# Reading a nanobody interface on mif-2

The surface covered by this nanobody is a patch of strands and helices on the MIF-like protein mif-2 from Strongyloidea, mixing hydrophobic and charged side chains. The target's identity is inferred from a C. elegans ortholog, and the sequence may be a single domain.

Target: MNKPKSRILIEVYAGQRMTHGGSRNPVVAFKIESIGSLSAEDNIRHTEKITHLCQEVFHVPKDKVVISYFDMKPIHVGFNGTTVAAATL

Starting nanobody: QVQLQESGGGLVQAGGSLRLSCAASGRIPILVFMAWFRQTPGKEREFVAAIFWSRGSTLYADSVKGRLTISRGNAKNTVSLQMNVLKPDDTAVYYCAANVFQDGDFPLYWGQGTQVTVSS

Here is the predicted structure of the unmutated complex.
């Protein structure tokens, strides 16, 4: 059995609506945590693809899709009883 | 890759109920959402409902709110669509879809579809 070498977590919050009076709430919010794969260039590409998908599939306009990226260090991620940093020795 | 298999379609009288199921198998990357679409001949495939895998958040097309419910199924990587108070207008091929994160991309995989026919 092959264990994943990178740790990526994608959390999605859907169904929120913009409040009246000019306030904005996203209809779909993504929280993406990963060790790597979240460079500045990566995040631009991810944002373009996720936003396009939401618009095409769900008909959610681009200003109602929000994505937060969290680029994690191996020492900050625990899995299987140890840190990712310790497991890669 | 990801293979999707729908089940539970069939013929039902107006006002009746059906429960569709879809199972994802194969090598499954990080699952972002599973969803149902439907299509009538000569029309574009339309979104019905989605469930996001991380928290179970859901989205519905306005045309089905209150009548159709998407949920995770009992088996791993399975989604269900509970369809209540069915109308002839709900007659369509229902497709399961899965969105994953794979190799820096967010591809959408499709099942073969299952026919739902609602008679008056």
């Amino acid at each position: 059995m092959n264990k994943p070498k990178s740790r990526i977590l994608i959390e999605v919050y859907a169904g929120q609506r913009m409040t009246h009076g000019g306030s904005r709430n996203p209809v779909v919010a993504f929280k993406i945590e990963s060790i790597g794969s979240l460079s500045a260039e990566d995040n631009i590409r991810h944002t373009e693809k996720i936003t396009h998908l939401c618009q095409e599939v769900f008909h959610v306009p681009k200003d109602k899709v929000v994505i937060s990226y969290f680029d994690m260090k191996p020492i900050h991620v625990g899995f299987n009883g140890t840190t990712v940093a310790a497991a890669t020795l | 890759q990801v293979q999707l298999q729908e089940s539970g379609g069939g013929l039902v009288q107006a006002g009746g109920s059906l429960r569709l199921s879809c199972a994802a198998s194969g090598r499954i990357p990080i699952l972002v959402f599973m969803a149902w679409f439907r299509q009538t001949p000569g029309k574009e495939r339309e979104f019905v409902a989605a469930i996001f895998w991380s928290r179970g958040s859901t989205l519905y097309a306005d045309s089905v709110k209150g009548r159709l419910t998407i949920s995770r199924g009992n088996a791993k990587n399975t989604v269900s669509l509970q369809m209540n108070v069915l109308k002839p207008d709900d007659t369509a091929v229902y497709y399961c879809a899965a969105n994953v994160f794979q190799d820096g991309d967010f591809p959408l995989y499709w099942g073969q579809g299952t026919q739902v026919t609602v008679s008056s």

Structures and outcomes here are all computed, so every effect on binding is a prediction and none is a measurement. Numbering runs sequentially along each chain, with no antibody scheme. Each round mutates the incumbent, the best nanobody so far, and mutations carry forward only if they are predicted to improve on it.

## Round 1: F52→Y

Binder F52, in CDR2, packs against target V12, A14 and F58. What does adding a hydroxyl do?

Result: The mutant is expected to be a much weaker binder. It has no reliable modelled pose, so its contacts are unknown. This hydrophobic spot may have neither room nor a partner for a hydroxyl.

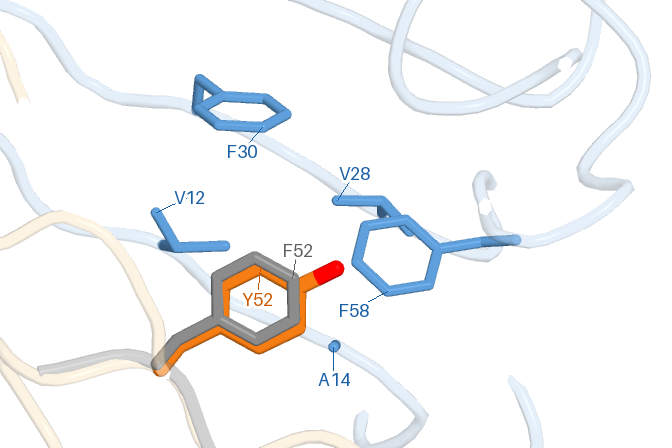
F52→Y beside target V12, A14 and F58, with the old side chain gray, the new one orange and target residues blue. The close-ups each come from a single predicted structure, whose polar contacts are dashed; some don't hold up in repeat predictions, and the text doesn't count them.

## Round 2: G104→E

In CDR3, binder G104 only grazes target R45, H46 and K49. How does glutamate fare here?

Result: Expected binding is about unchanged. E104 hydrogen-bonds to target S37, and binder F33 gains contact with target V57. No salt bridge forms, and the cost of desolvating the charge may offset these gains.

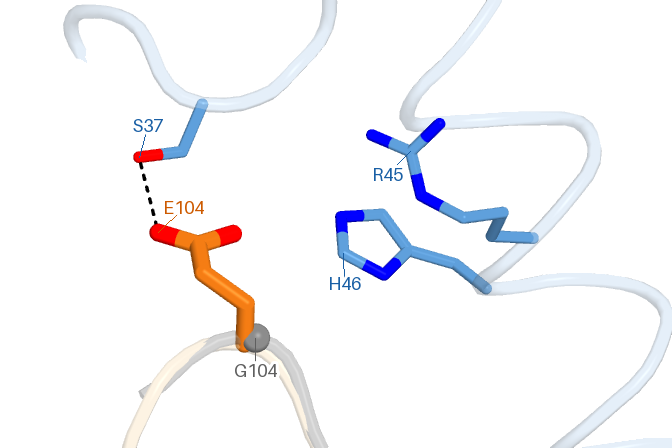
G104→E with target S37, R45 and H46.

## Round 3: S54→N/F106→M

Binder S54 in CDR2 touches target E11 and hydrogen-bonds to the V12 backbone, while F106 in CDR3 rests on target H46 and I50. What if both change?

Result: This pair is expected to give a weaker binder. N54 touches target I10 and E11 but lacks the hydrogen bond, and M106 keeps only I50. Either loss could be responsible.

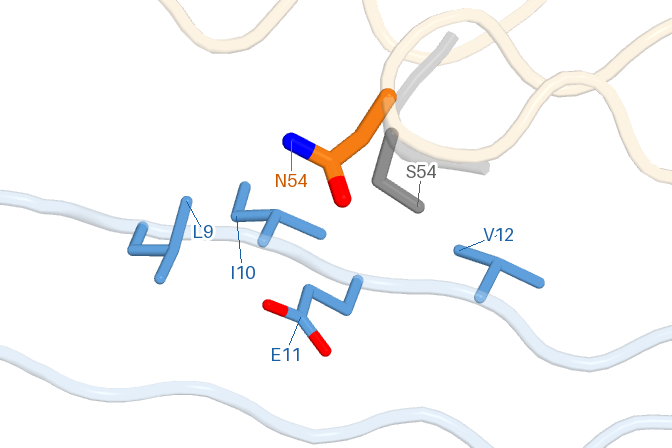
S54→N with target I10, E11 and V12.

## Round 4: D105→W

Binder D105, in CDR3, lies against target K49 and forms a salt bridge with it. How does a large aromatic compare?

Result: A weaker binder is expected. W105 still touches K49, but packing alone probably cannot replace the charge pairing.

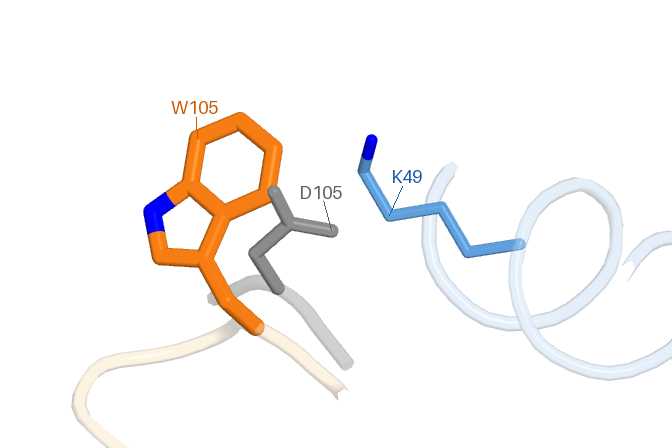
D105→W with target K49.

## Round 5: S57→R

Binder S57 in CDR2 hydrogen-bonds to the target's V12 backbone and touches A14. What happens with a long, positive side chain?

Result: The design is expected to be a weaker binder. R57 merely brushes V12. Although binder R55 gains target E11, F52 loses A14, and S54 loses both E11 and its hydrogen bond. Arginine seems to unsettle the loop's fit along the strand.

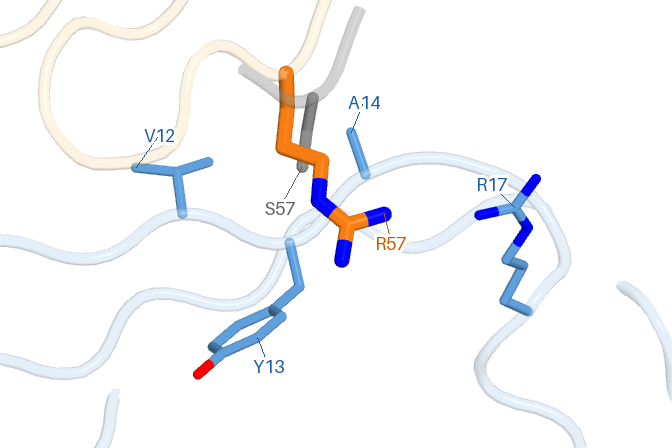
S57→R with target V12, Y13, A14 and R17.

## Round 6: S57→D

The same serine, bonded to the target's V12 backbone and touching A14, now becomes aspartate. What follows?

Result: This mutant is expected to be a stronger binder and becomes the incumbent. D57 keeps the A14 contact and hydrogen-bonds to that residue's backbone instead. A short acceptor appears well suited to this strand edge.

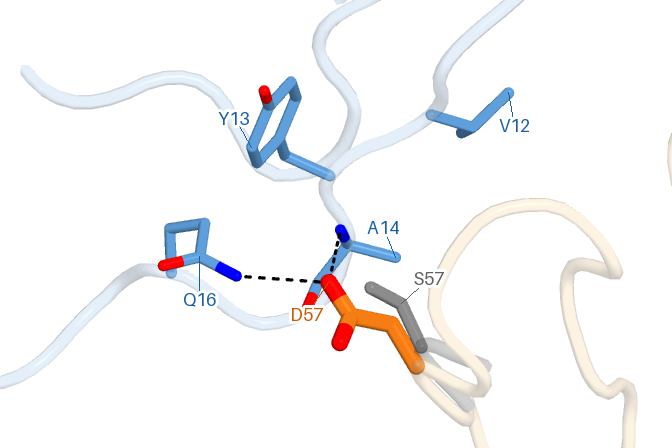
S57→D with target V12, Y13, A14 and Q16.

## Round 7: F33→V/G104→D

Binder F33 in CDR1 covers target L53 and F58, and G104 skims target R45, H46 and K49. What comes of shrinking one and charging the other?

Result: A much weaker binder is expected. V33 loses L53, and binder L59 loses F58, while D104 hydrogen-bonds to target S37 and makes a backbone hydrogen bond with R45. Thinner hydrophobic packing is a plausible cause, but the aspartate may contribute.

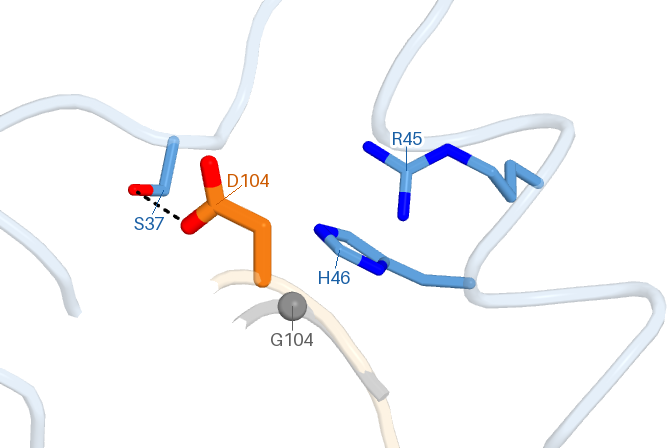
G104→D with target S37, R45 and H46.

## Round 8: D57→M/D105→W

Binder D57 touches target A14 and bonds to its backbone, and D105 pairs with target K49. What if both become hydrophobic?

Result: The double mutant is expected to be a much weaker binder. M57 packs against target Y13 and A14, and W105 against K49, but both polar links vanish. Binder F52 and L59 lose A14, though F52 gains target F30. The drop exceeds that of round 4, suggesting that methionine adds a cost.

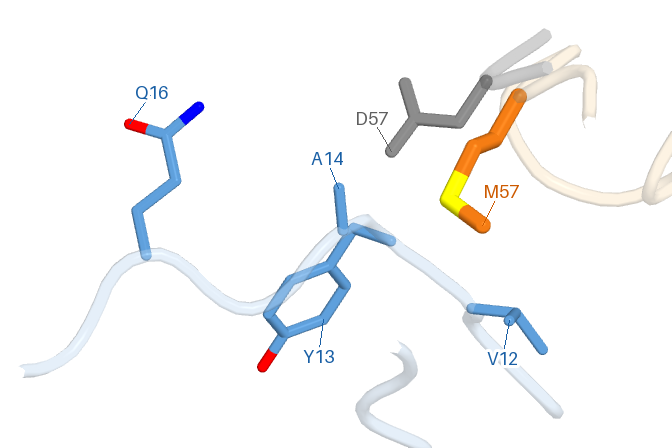
D57→M with target V12, Y13, A14 and Q16.

## Round 9: F106→L

In the incumbent, binder F106 sits against target I50. How does leucine compare with the ring?

Result: Leucine is expected to make a weaker binder. It still reaches I50, but neighboring D105 loses its packing against target K49. The broader ring may help seat CDR3 on the helix.

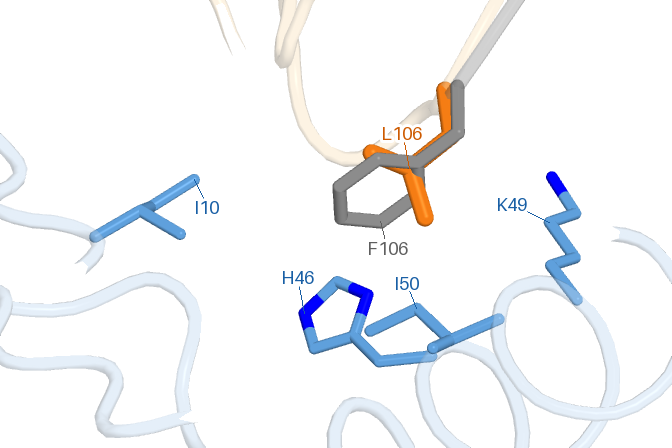
F106→L with target I10, H46, K49 and I50.

## Round 10: G104→N

Binder G104 makes only faint contact with target R45, H46 and K49. What does a neutral amide do?

Result: A stronger binder is expected, and N104 joins D57 in the incumbent. It hydrogen-bonds to target D42 and makes a backbone hydrogen bond with R45, while binder F47 gains target V57. Unlike a carboxylate, an amide can donate a hydrogen bond to D42, which may explain its advantage.

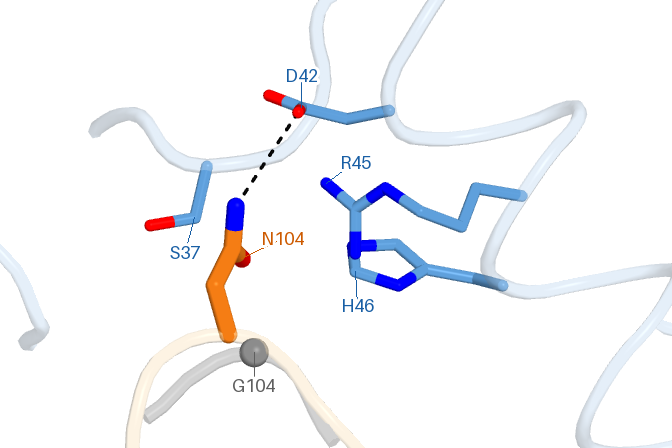
G104→N with target S37, D42, R45 and H46.

## Round 11: F52→I

Binder F52 spans target V12, A14 and F58. What is the effect of a branched aliphatic side chain?

Result: This is expected to be a much weaker binder. I52 keeps only V12, although binder F101 picks up target H46. Together with round 1, this suggests that the site needs both the reach of a ring and a nonpolar tip.

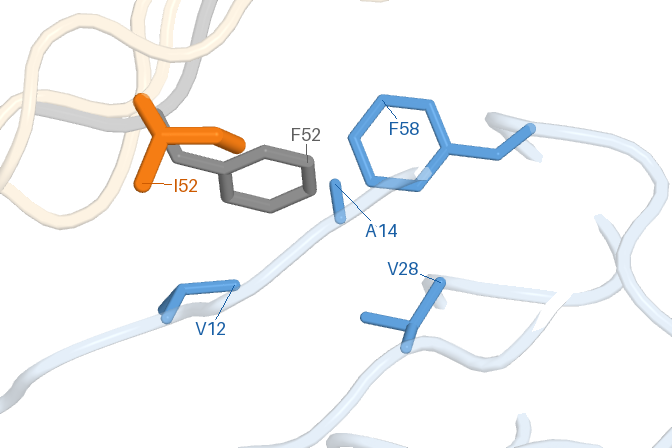
F52→I with target V12, A14, V28 and F58.

## Round 12: V32→T/F106→P

Binder V32 in CDR1 lightly brushes target I10, V12 and F30, while F106 now contacts target I10, H46 and I50. How do threonine and proline fare?

Result: Together they are expected to give a much weaker binder. T32 grazes only V12, and P106 shifts to target K49 and L53. Binder F101 loses target I8, and N104 loses its D42 bond. Proline may distort CDR3, though its effect cannot be separated from threonine's.

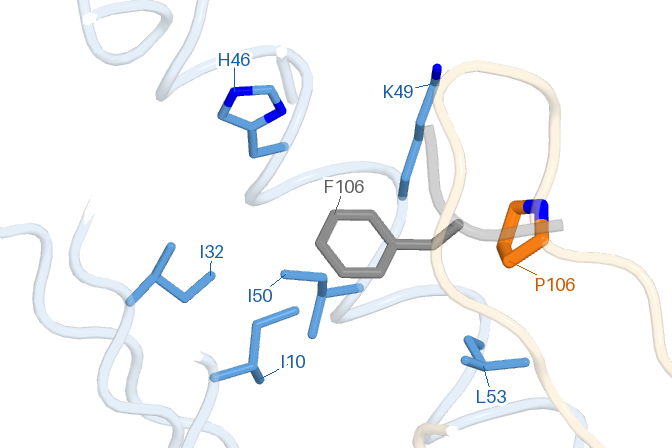
F106→P with target I10, H46, K49, I50 and L53.

## Round 13: S54→N

Binder S54 touches target E11 and bonds to the V12 backbone. What does asparagine do on its own?

Result: It is expected to bind about as well as the incumbent. N54 contacts target I10 and E11, while binder R55 gains E11 and takes over the bond to V12, perhaps compensating. This points to F106→M as the likelier problem in round 3, although the background differs.

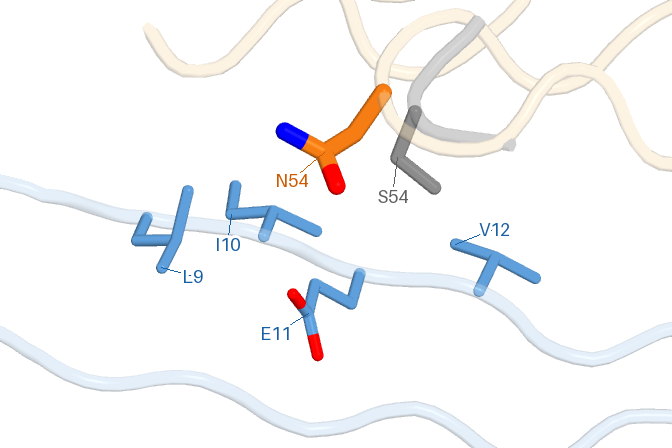
S54→N with target L9, I10, E11 and V12.

## Round 14: S54→P/L59→F

Binder S54 contacts target E11 and the V12 backbone, and L59 in CDR2 lies on target A14 and F58. What do two ring-shaped side chains bring?

Result: The pair is expected to make a weaker binder. P54 keeps E11 but loses the hydrogen bond. F59 adds target V27, V28 and V60, and binder F101 gains H46. The lost bond or a strained loop may outweigh the extra packing, but neither mutation is tested alone.

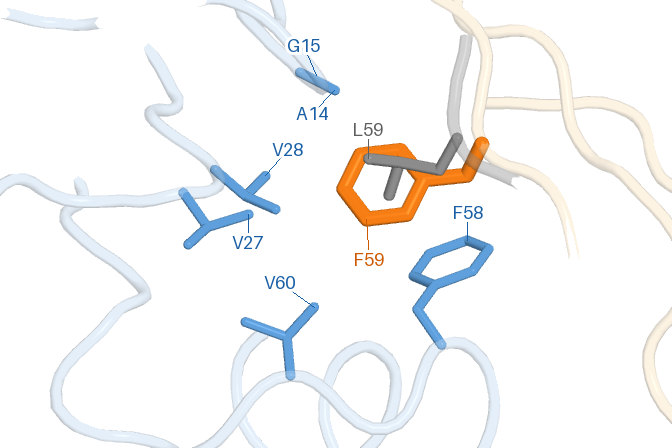
L59→F with target A14, V27, V28, F58 and V60.

## Round 15: A50→G/L59→S

Binder A50 in CDR2 touches target F58, and L59 touches both A14 and F58. What happens when both shrink?

Result: Little change in binding is expected, and the incumbent stays. G50 hardly reaches F58, while S59 keeps F58 but loses A14. These side chains appear to be secondary supports.

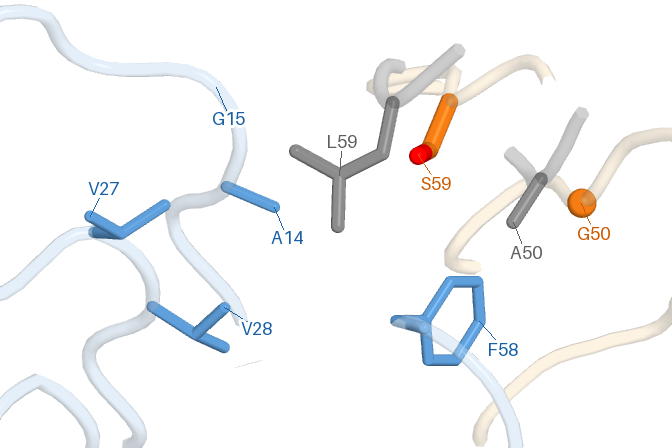
A50→G/L59→S with target A14, V28 and F58.

## Round 16: D57→M/N104→D

Binder D57 bonds to the target's A14 backbone, and N104 bonds to target D42 and R45. What results from replacing both?

Result: A much weaker binder is expected. M57 packs against target V12, Y13, A14 and V28, while D104 forms a salt bridge with R45 and a backbone hydrogen bond with K49. Other contacts shift, with binder F52 and L59 again losing A14. The new interactions probably cannot make up for the lost bonds to A14 and D42, though each mutation's share is unclear.

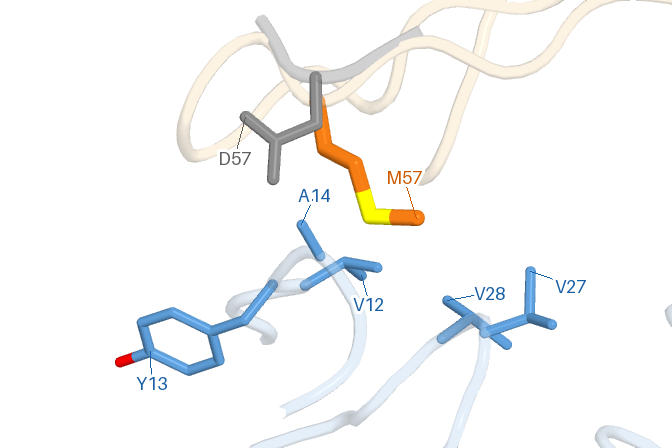
D57→M with target V12, Y13, A14 and V28.

## Round 17: F101→L

Binder F101 in CDR3 rests on target I8 and I10. How does leucine perform there?

Result: The mutant is expected to be a weaker binder. L101 keeps both contacts and binder F52 gains target V28, but N104 loses its D42 bond and F106 loses I10. The ring may brace the rest of CDR3.

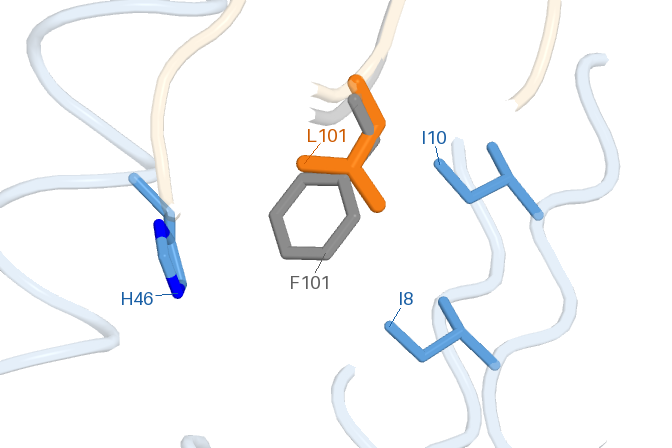
F101→L with target I8, I10 and H46.

## Round 18: I30→Y/N99→W

Binder I30 in CDR1 touches target I8, and N99 in CDR3 scarcely reaches target L53. What do larger aromatics do?

Result: This design is expected to be a stronger binder, and both mutations are kept. Y30 lies along target I8, L9 and I10 and hydrogen-bonds to the I10 backbone. W99 packs against target F30, I50 and L53. Binder F101 gains target S37 and H46, and N104 gains S37. The pair likely fills underused hydrophobic surface, though neither can be credited alone.

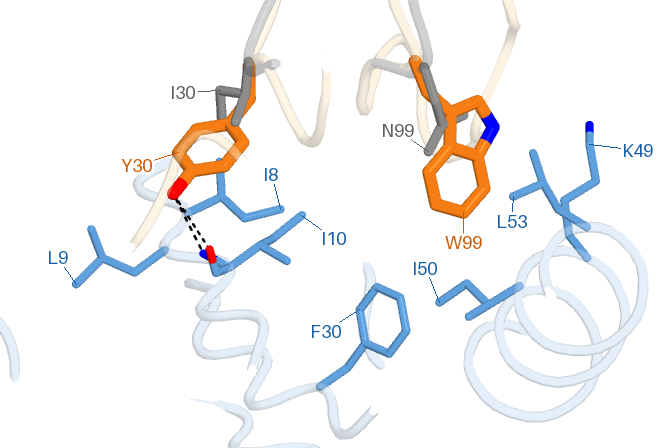
I30→Y/N99→W with target I8, L9, I10, F30, I50 and L53.

## What this target wants from a binder

The best design carries I30→Y/S57→D/N99→W/G104→N. It has a confidently modelled interface and is expected to be a much stronger binder than the starting nanobody.

Final nanobody: QVQLQESGGGLVQAGGSLRLSCAASGRIPYLVFMAWFRQTPGKEREFVAAIFWSRGDTLYADSVKGRLTISRGNAKNTVSLQMNVLKPDDTAVYYCAAWVFQDNDFPLYWGQGTQVTVSS

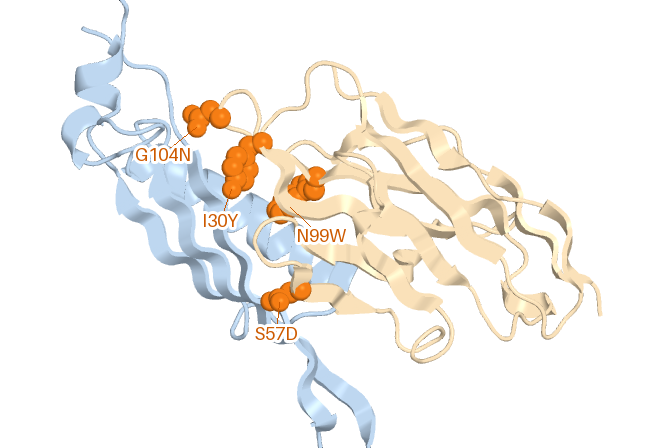
The final complex, with the target pale blue, the binder pale orange and side chains that differ from the start as orange spheres.

The predictions favor aromatic coverage of the target's hydrophobic strand and helix faces. Binder F52 needs its plain phenyl ring against target V12, A14 and F58. Phenylalanine also beats leucine at binder 101, over target I8 and I10, and at 106, over I50. Y30 and W99 help as a pair, and F33 is probably worth keeping on target L53 and F58.

Around this core, the predictions favor short polar side chains with specific partners: binder D57 for the target's A14 backbone, N104 for D42 and D105 for K49. Binder positions 50, 54 and 59 tolerate some change.

They argue against long side chains at binder 57, trading the salt bridge at 105 for bulk, and shrinking the core rings. Acids at 104 bring no predicted gain, and both designs that add proline fare worse, although each carries a second mutation. Extra contacts alone are a poor guide when they come at the expense of well-placed polar bonds.